# Shaping a nanobody against a phage portal protein

The target is a phage portal protein from Bacillaceae.

Target sequence: MGLAEELRLLAAQTQEAMQPVQLIEGSVRSISPLVIRLASNSKLDIPGDLFTIPKRLRQSGDDPLQVGDNVMAASFTGGQSFYIMDKI

Starting nanobody, numbered sequentially along the chain: QVQLVESGGGPVEAGGSLRLSCAASGRGVSRAHKAWFRQAPGKEREFLSVLYGGSGSPSIADSVKGRFTMSRDPAKITVYLQMNGLKPEDTAVYYCAADLRVNILRLPPPDQYQDWGQGTQVTVSS

Predicted structure:
């Protein structure tokens, strides 16, 4: 294994150990109940209670989410929970 | 570690229904993500559904959506798979799996689950 390959492996292992926040696109599939489908897993609808939603995007907010909206979400806690950042 | 025991399998006629149970125990059992898989003879394990720790709603694979549903008891320990409209192609060993650290972005690969039950056989006759 050459130096470049060893550096790539070390970088990948370091990234995994840090469990970094990832940004991912998604779409709103339903509002009642909230259901999101993430681009990284296009075959699986994710229940909305795994997402934190800013006040402005809630149904009581100034710009509520609607079916068909595209969103940018932040994934955290090693891909176990999410925050909807905004419509895109 | 979470320990898992499946039950409720058996023979059933096509068009029938079965409810599978997965009794779970161990440290962190209520917070664990719990999933159902099945394996038909000569095939790889197929993801069916997952109920996330801390969530009240499951994700269901498209292949069984509308026929299978997943739920848990109020203590969040036992999970169920309700199977309706069963077909001969649903014949398989059904497995319960659990893990505390599943990455939702990478579902449904079985290698993300650390703990597995021994399985329960479902046989659907035509």

All structures and binding outcomes here are computed, not measured.

## The CDR loops and the target's N41 and Q80

P58T/I104L/R106H greatly strengthens predicted binding to the target. The binder's I104 lay against target I46, G79, Q80 and F82. Leucine keeps I46, F82 and a backbone hydrogen bond with G79, and its backbone now also bonds to target N41. So does the backbone of H106, where arginine had no steady contact. T58, unlike the proline, brushes target P47.

Elsewhere, binder S57 bonds to target D49 as G56 lets go, and binder D62 meets target K43. Better backbone anchoring may explain the gain, though no single replacement can claim it. All three carry forward.

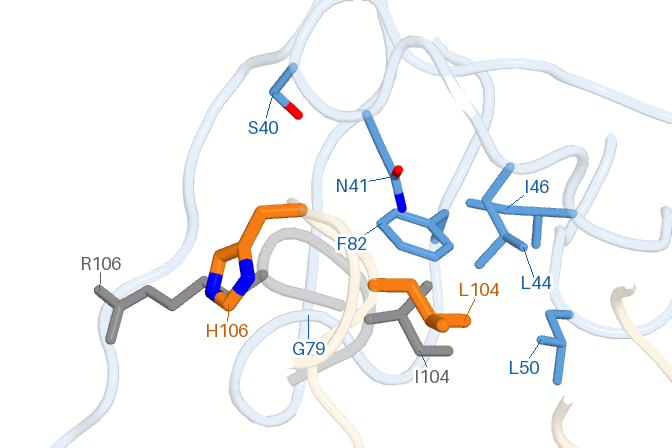
I104L and R106H near target N41, I46, G79 and F82, with old side chains gray, new ones orange and target residues blue. Dashes in these pictures mark polar contacts in a single prediction; the discussion ignores those that don't recur across predictions.

Introduced into the best design so far, Y52F/V102I produces no net change in predicted binding. Binder residue 52 rests against target P47 and L50 with or without its hydroxyl. Isoleucine at 102, like valine, touches target Q80 and bonds to it through the backbone. Neither replacement is kept.

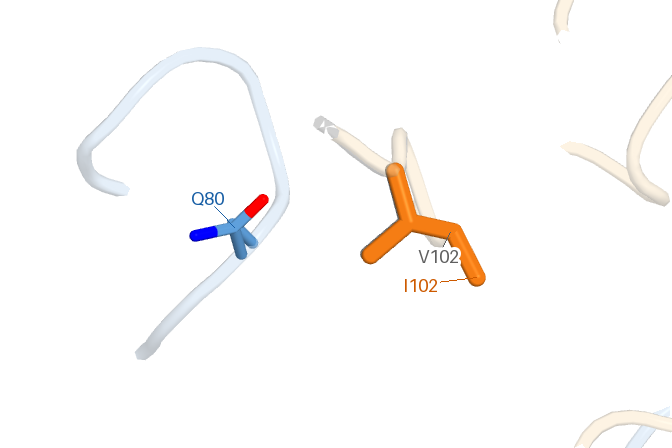
V102I beside target Q80.

With K34I/V102I, predicted binding improves on the best design so far. Binder 102 again keeps its hold on target Q80, and neither lysine nor isoleucine at 34 has a steady target contact. Next door, however, binder H33 gains a hydrogen bond to Q80. K34I may help indirectly by settling CDR1, although it is never tested alone. Both replacements stay.

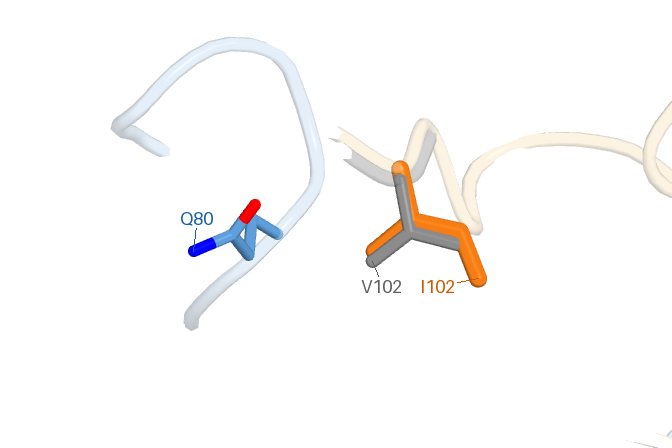
V102I and the target's Q80.

## CDR2 and the nonpolar contacts of CDR3

The modelled interaction between the target and the S57E/L105S variant suffers badly, and no reliable binding arrangement emerges. Binder S57 sat against target P47 and bonded to D49, so glutamate could bring one negative charge up to another. Binder L105 covered target I24, S75 and G79, a patch serine is probably too small to fill. The variant is dropped.

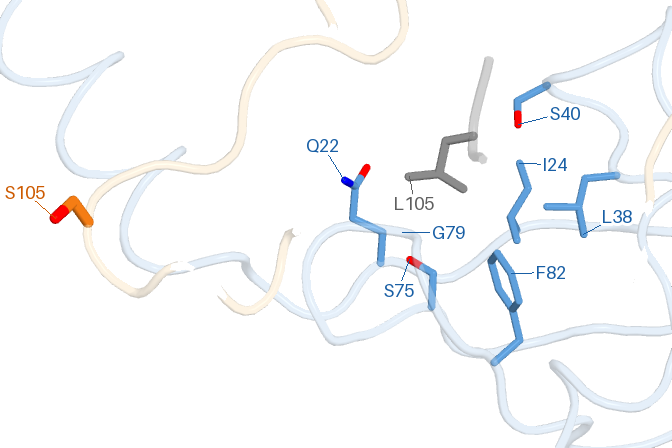
L105S laid onto the earlier design's pose, near target I24, S40, S75 and G79.

Y52V/T58I/L105Y sharply weakens predicted binding, leaving the nanobody's placement uncertain. Valine removes the binder ring that lay against target P47 and L50, isoleucine alters a light touch on P47, and tyrosine may crowd the leucine's place beside target I24. Nonpolar contacts depend on shape as well as greasiness, so any of these could matter. None is kept.

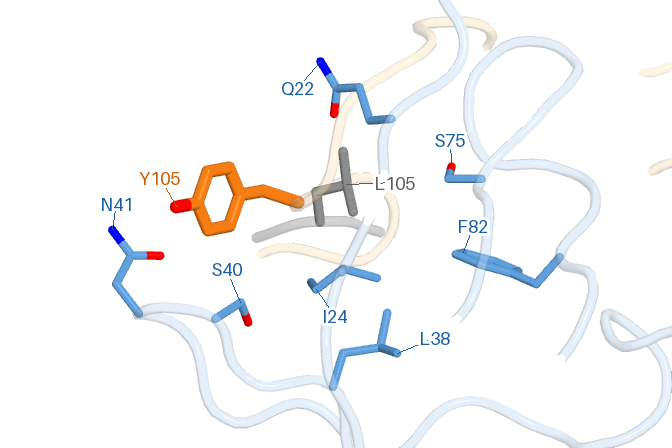
L105Y near target Q22, I24, S40 and F82.

Added to the best design so far, S55T/L100T yields no net change in predicted binding. Threonine's extra methyl group turns binder 55's glancing contact with target D49 into a fuller one. Binder 100 only grazes target Q80 as either leucine or threonine, which may be why it tolerates the smaller residue. The design stays as it was.

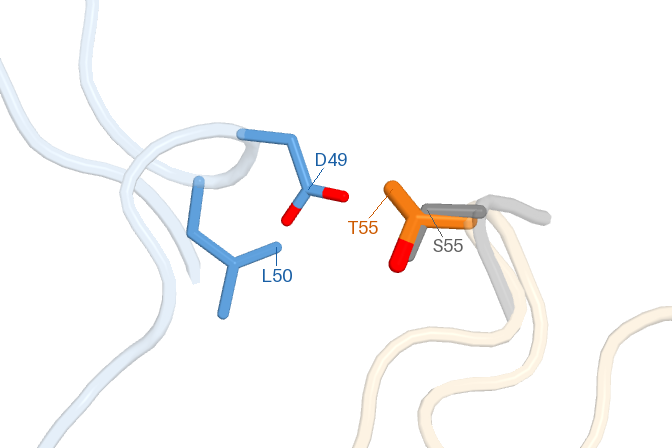
S55T beside target D49 and L50.

For Y52F/R101K, predicted binding deteriorates relative to the best design so far. The binder's ring at 52 still meets target P47 and L50, and lysine at 101 skims target Q19 and Q80 as arginine did. The contacts do not explain the loss, and the pair is set aside.

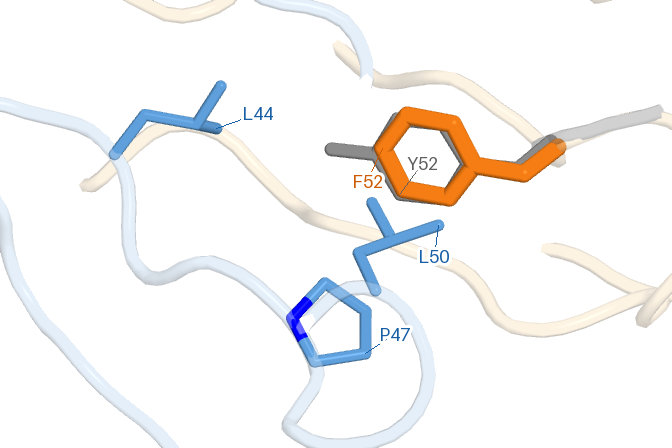
Y52F near target L44, P47 and L50.

## Around the target's G79 and D49

The predicted interaction with the R101M/N103Q/L104V variant suffers heavily. Binder 101 trades light contact with target Q19 and Q80 for G78, while 103 still brushes G78 and G79 and now reaches Q22. Valine at 104 keeps target I46, F82 and the G79 bond, but loses the backbone bond to N41.

Binder L105 also loses its bond to target S40, and binder D62 leaves target K43 and approaches the like-charged D45. This loosening across the interface plausibly explains the loss, and the variant is discarded.

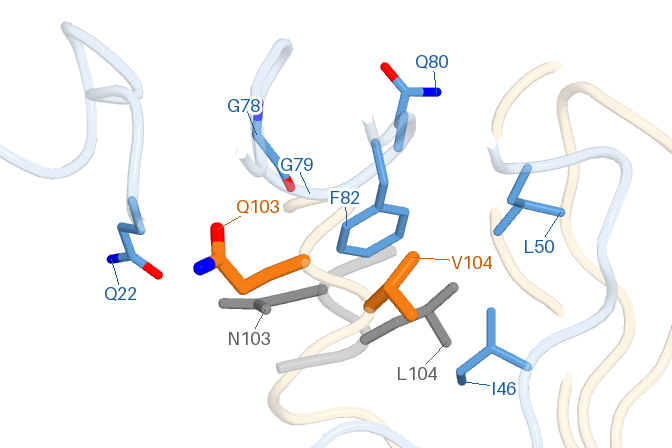
L104V and N103Q near target Q22, I46, G78, G79 and F82.

S57W/L104F/L105F weakens predicted binding by a wide margin, with no dependable model of the complex. Tryptophan replaces the small binder serine beside target P47 and D49. Phenylalanines replace the leucines that met target I46 and F82 from position 104, and I24 from 105. Every side chain grows, so crowding is a reasonable guess. The earlier residues remain.

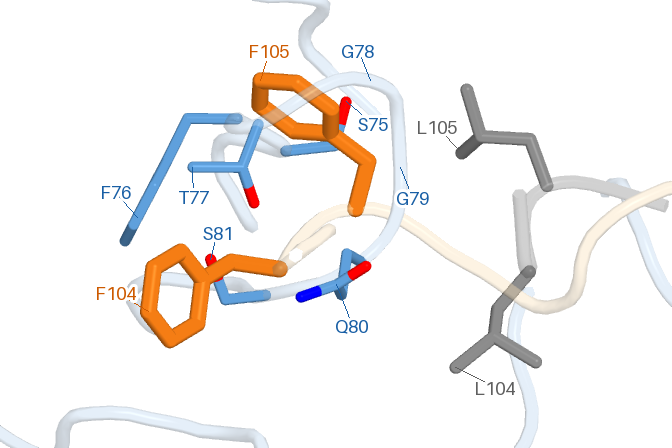
L104F and L105F laid onto the earlier design's pose, near target S75, G78, G79 and Q80.

Brought into the best design so far, S57Y/I102N/L107Q produces a large loss in predicted binding, and the pose becomes uncertain. Tyrosine probably cannot reproduce binder S57's short reach to target D49. The other replacements put polar amides where binder I102 lay against target Q80 and binder L107 against target L44, likely sacrificing nonpolar contact. None carries forward.

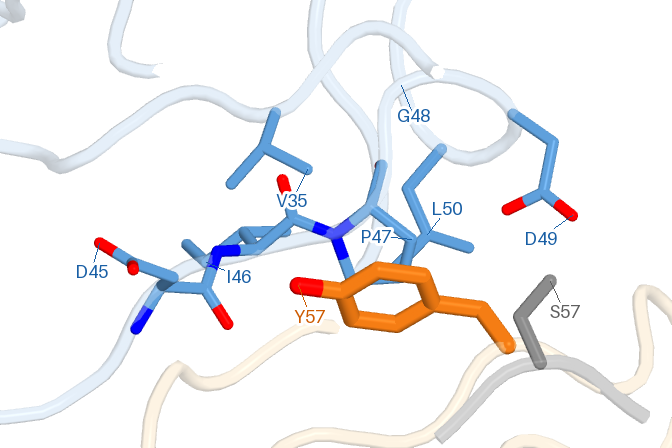
S57Y laid onto the earlier design's pose, near target D45, P47, D49 and L50.

With S55T/R101K, predicted binding holds about level with the best design so far. Binder T55 again sits more fully against target D49, and K101 keeps the faint contact with target Q19 and Q80. Lysine is tolerated in this pairing, so it cannot simply be blamed for the loss with Y52F/R101K. Neither replacement is adopted.

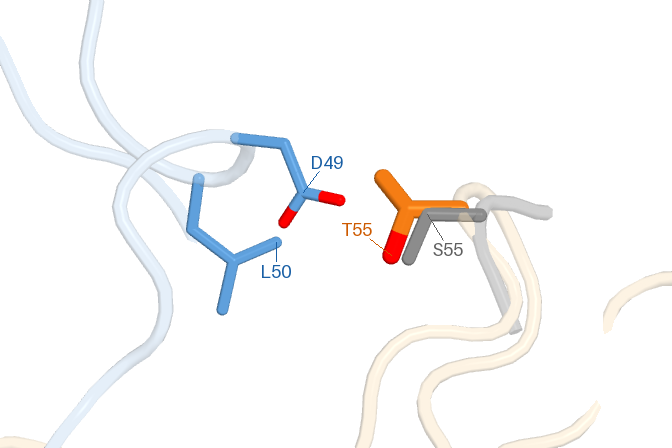
S55T next to target D49 and L50.

The modelled interaction with the Y52H/L100R/N103S variant suffers severely, and the nanobody finds no convincing placement. Histidine offers target P47 and L50 a smaller, more polar ring than binder Y52 did. Arginine adds a charge where binder L100 grazed target Q80, and serine shortens binder N103 beside target G78 and G79. Their effects cannot be separated, and all are dropped.

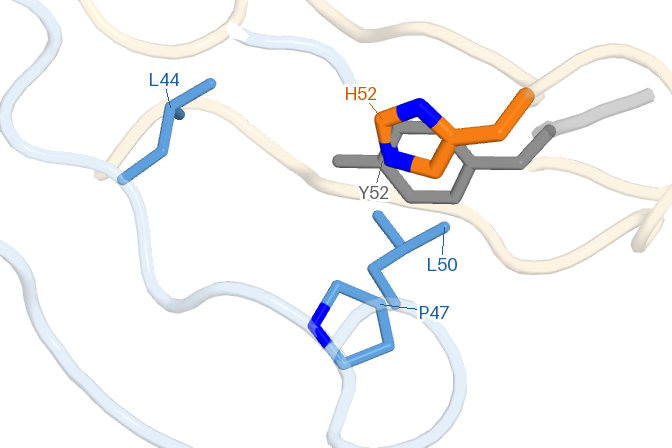
Y52H near target L44, P47 and L50.

T58K/L104Y/H106T greatly weakens predicted binding and gives no trustworthy pose. Lysine puts a long, charged side chain where binder T58 brushed target P47. Binder L104 and H106 both bonded to target N41 through their backbones. Such bonds need no particular side chain, but they do need the loop's shape, which a bulky tyrosine beside target F82 could disturb. The variant is not kept.

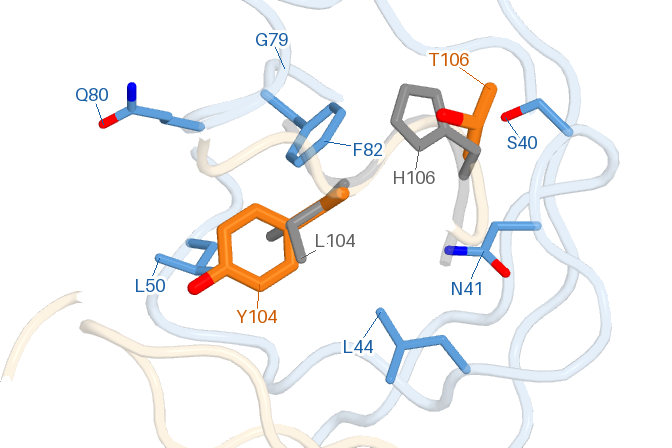
L104Y and H106T near target S40, N41, G79 and F82.

## The target's L44 to L50 stretch and the flanks of CDR3

Introduced into the best design so far, Y52F/S55T/Y113F produces a gain in predicted binding. Binder F52 keeps target P47 and L50, T55 makes its closer contact with target D49, and binder H33 now lies against target Q80. Position 113 has no steady target contact before or after.

Y52F and S55T brought no gain in earlier pairings, so the benefit may come from their combination or from an indirect effect of Y113F on CDR3. All three carry forward.

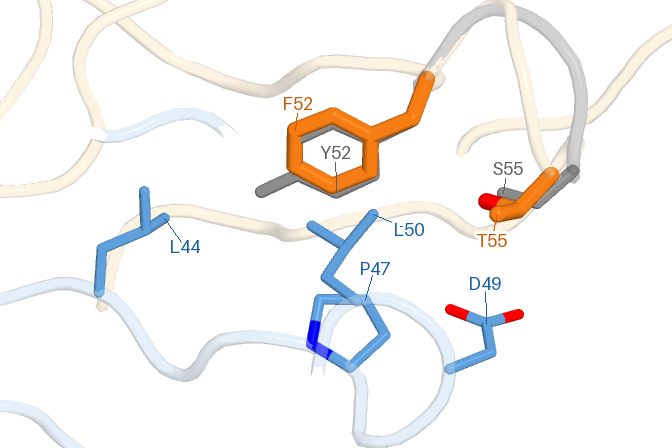
Y52F and S55T near target L44, P47, D49 and L50.

For S57N/S59V/N103D, predicted binding falls far below the best design so far, with no reliable pose. Binder S59 touched target L44 and bonded to the backbone of D45, and valine has no hydroxyl to offer. Asparagine lengthens binder 57 beside target D49, while aspartate adds a charge at 103 near target G78 and G79. Lost hydrogen bonds are a plausible cause, and the variant is dropped.

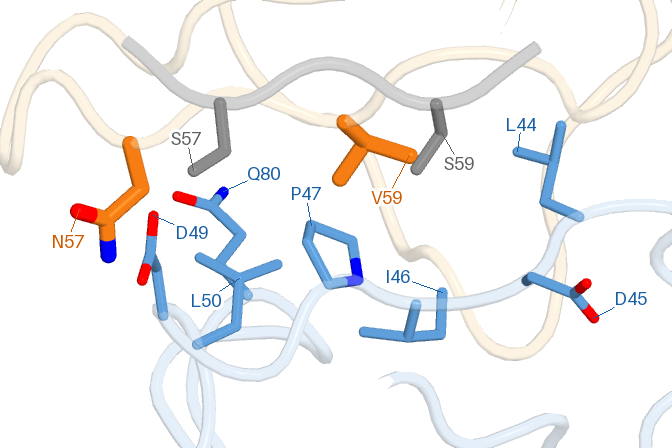
S59V and S57N near target L44, D45, P47 and D49.

The predicted interaction with the L100F/I102L/P108G variant suffers greatly. Binder F100 skims target T77 and G78 as well as Q80. Leucine at 102 gives up Q80 for a backbone bond with G78, and glycine at 108 loses proline's light touch on target L44.

The pose shifts: binder F52 and T55 gain target I46 and L50, but L104 loses its N41 bond and D62 leaves target K43. The new contacts apparently do not make up for those lost. Nothing is kept.

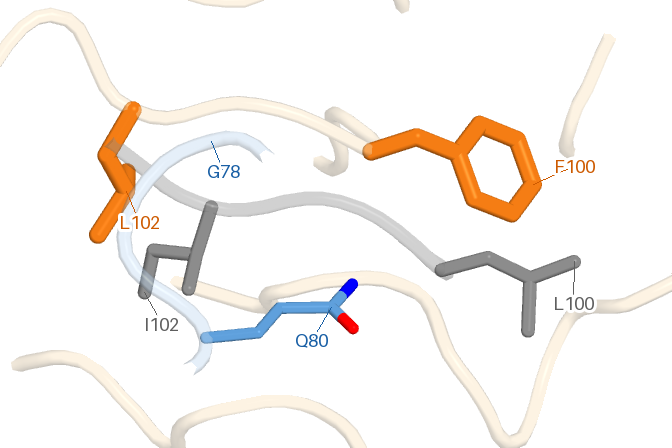
I102L and L100F beside target G78 and Q80.

R101Q/L105S/L107E sharply weakens predicted binding, and the complex cannot be modelled with confidence. Binder R101 only grazed target Q80, whereas L105 covered target I24, S75 and G79, and L107 lay along K43 and L44. Glutamate might seem a good partner for target K43, but it would also put a charge against L44. Losing both leucines is the likelier cause, and the variant is discarded.

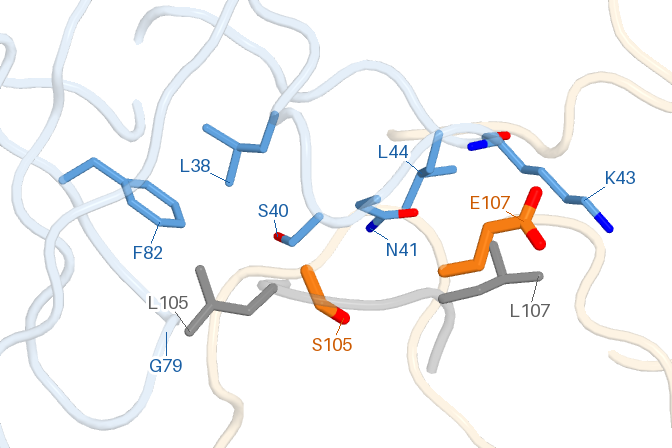
L105S and L107E laid onto the earlier design's pose, near target S40, N41, K43 and L44.

## The whole interface

The best design overall carries K34I/Y52F/S55T/P58T/V102I/I104L/R106H/Y113F. It has a confidently modelled interface and is predicted to bind far better than the start.

Final sequence: QVQLVESGGGPVEAGGSLRLSCAASGRGVSRAHIAWFRQAPGKEREFLSVLFGGTGSTSIADSVKGRFTMSRDPAKITVYLQMNGLKPEDTAVYYCAADLRINLLHLPPPDQFQDWGQGTQVTVSS

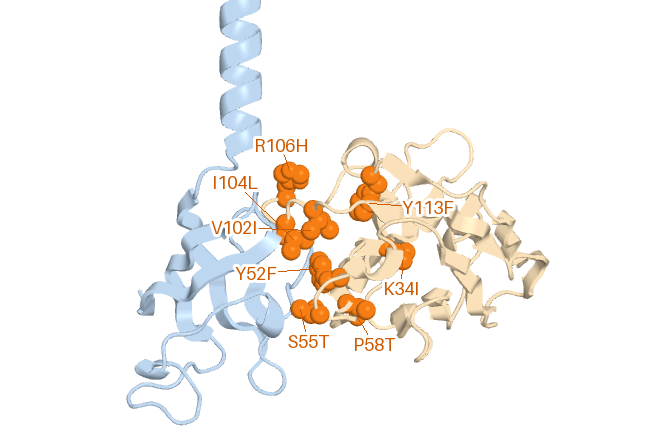
The final complex, with the target pale blue, the binder pale orange and side chains that differ from the start as orange spheres.

In CDR3, the predictions favor medium-sized nonpolar side chains: I102 against target Q80, L104 against I46 and F82, L105 against I24, and L107 against K43 and L44. They also favor a loop shape that lets the backbone bond to target S40, N41, G79 and Q80, with H106 sharing the hold on N41.

In CDR2, they favor phenylalanine or tyrosine at 52 over target P47 and L50, and small hydroxyl-bearing residues at 55, 57 and 59 along target L44 to D49. Binder H33 supports the contact with target Q80. From the framework, F47 meets target L44, while D62 and K65 form salt bridges with target R37 and D45 respectively.

The predictions argue against enlarging binder S57, putting aromatic rings at 104 or 105, shrinking either of those leucines, or making 102 or 107 polar. Each of these was tried only alongside other replacements, so they are warnings drawn from combinations, and no single one is shown to be responsible.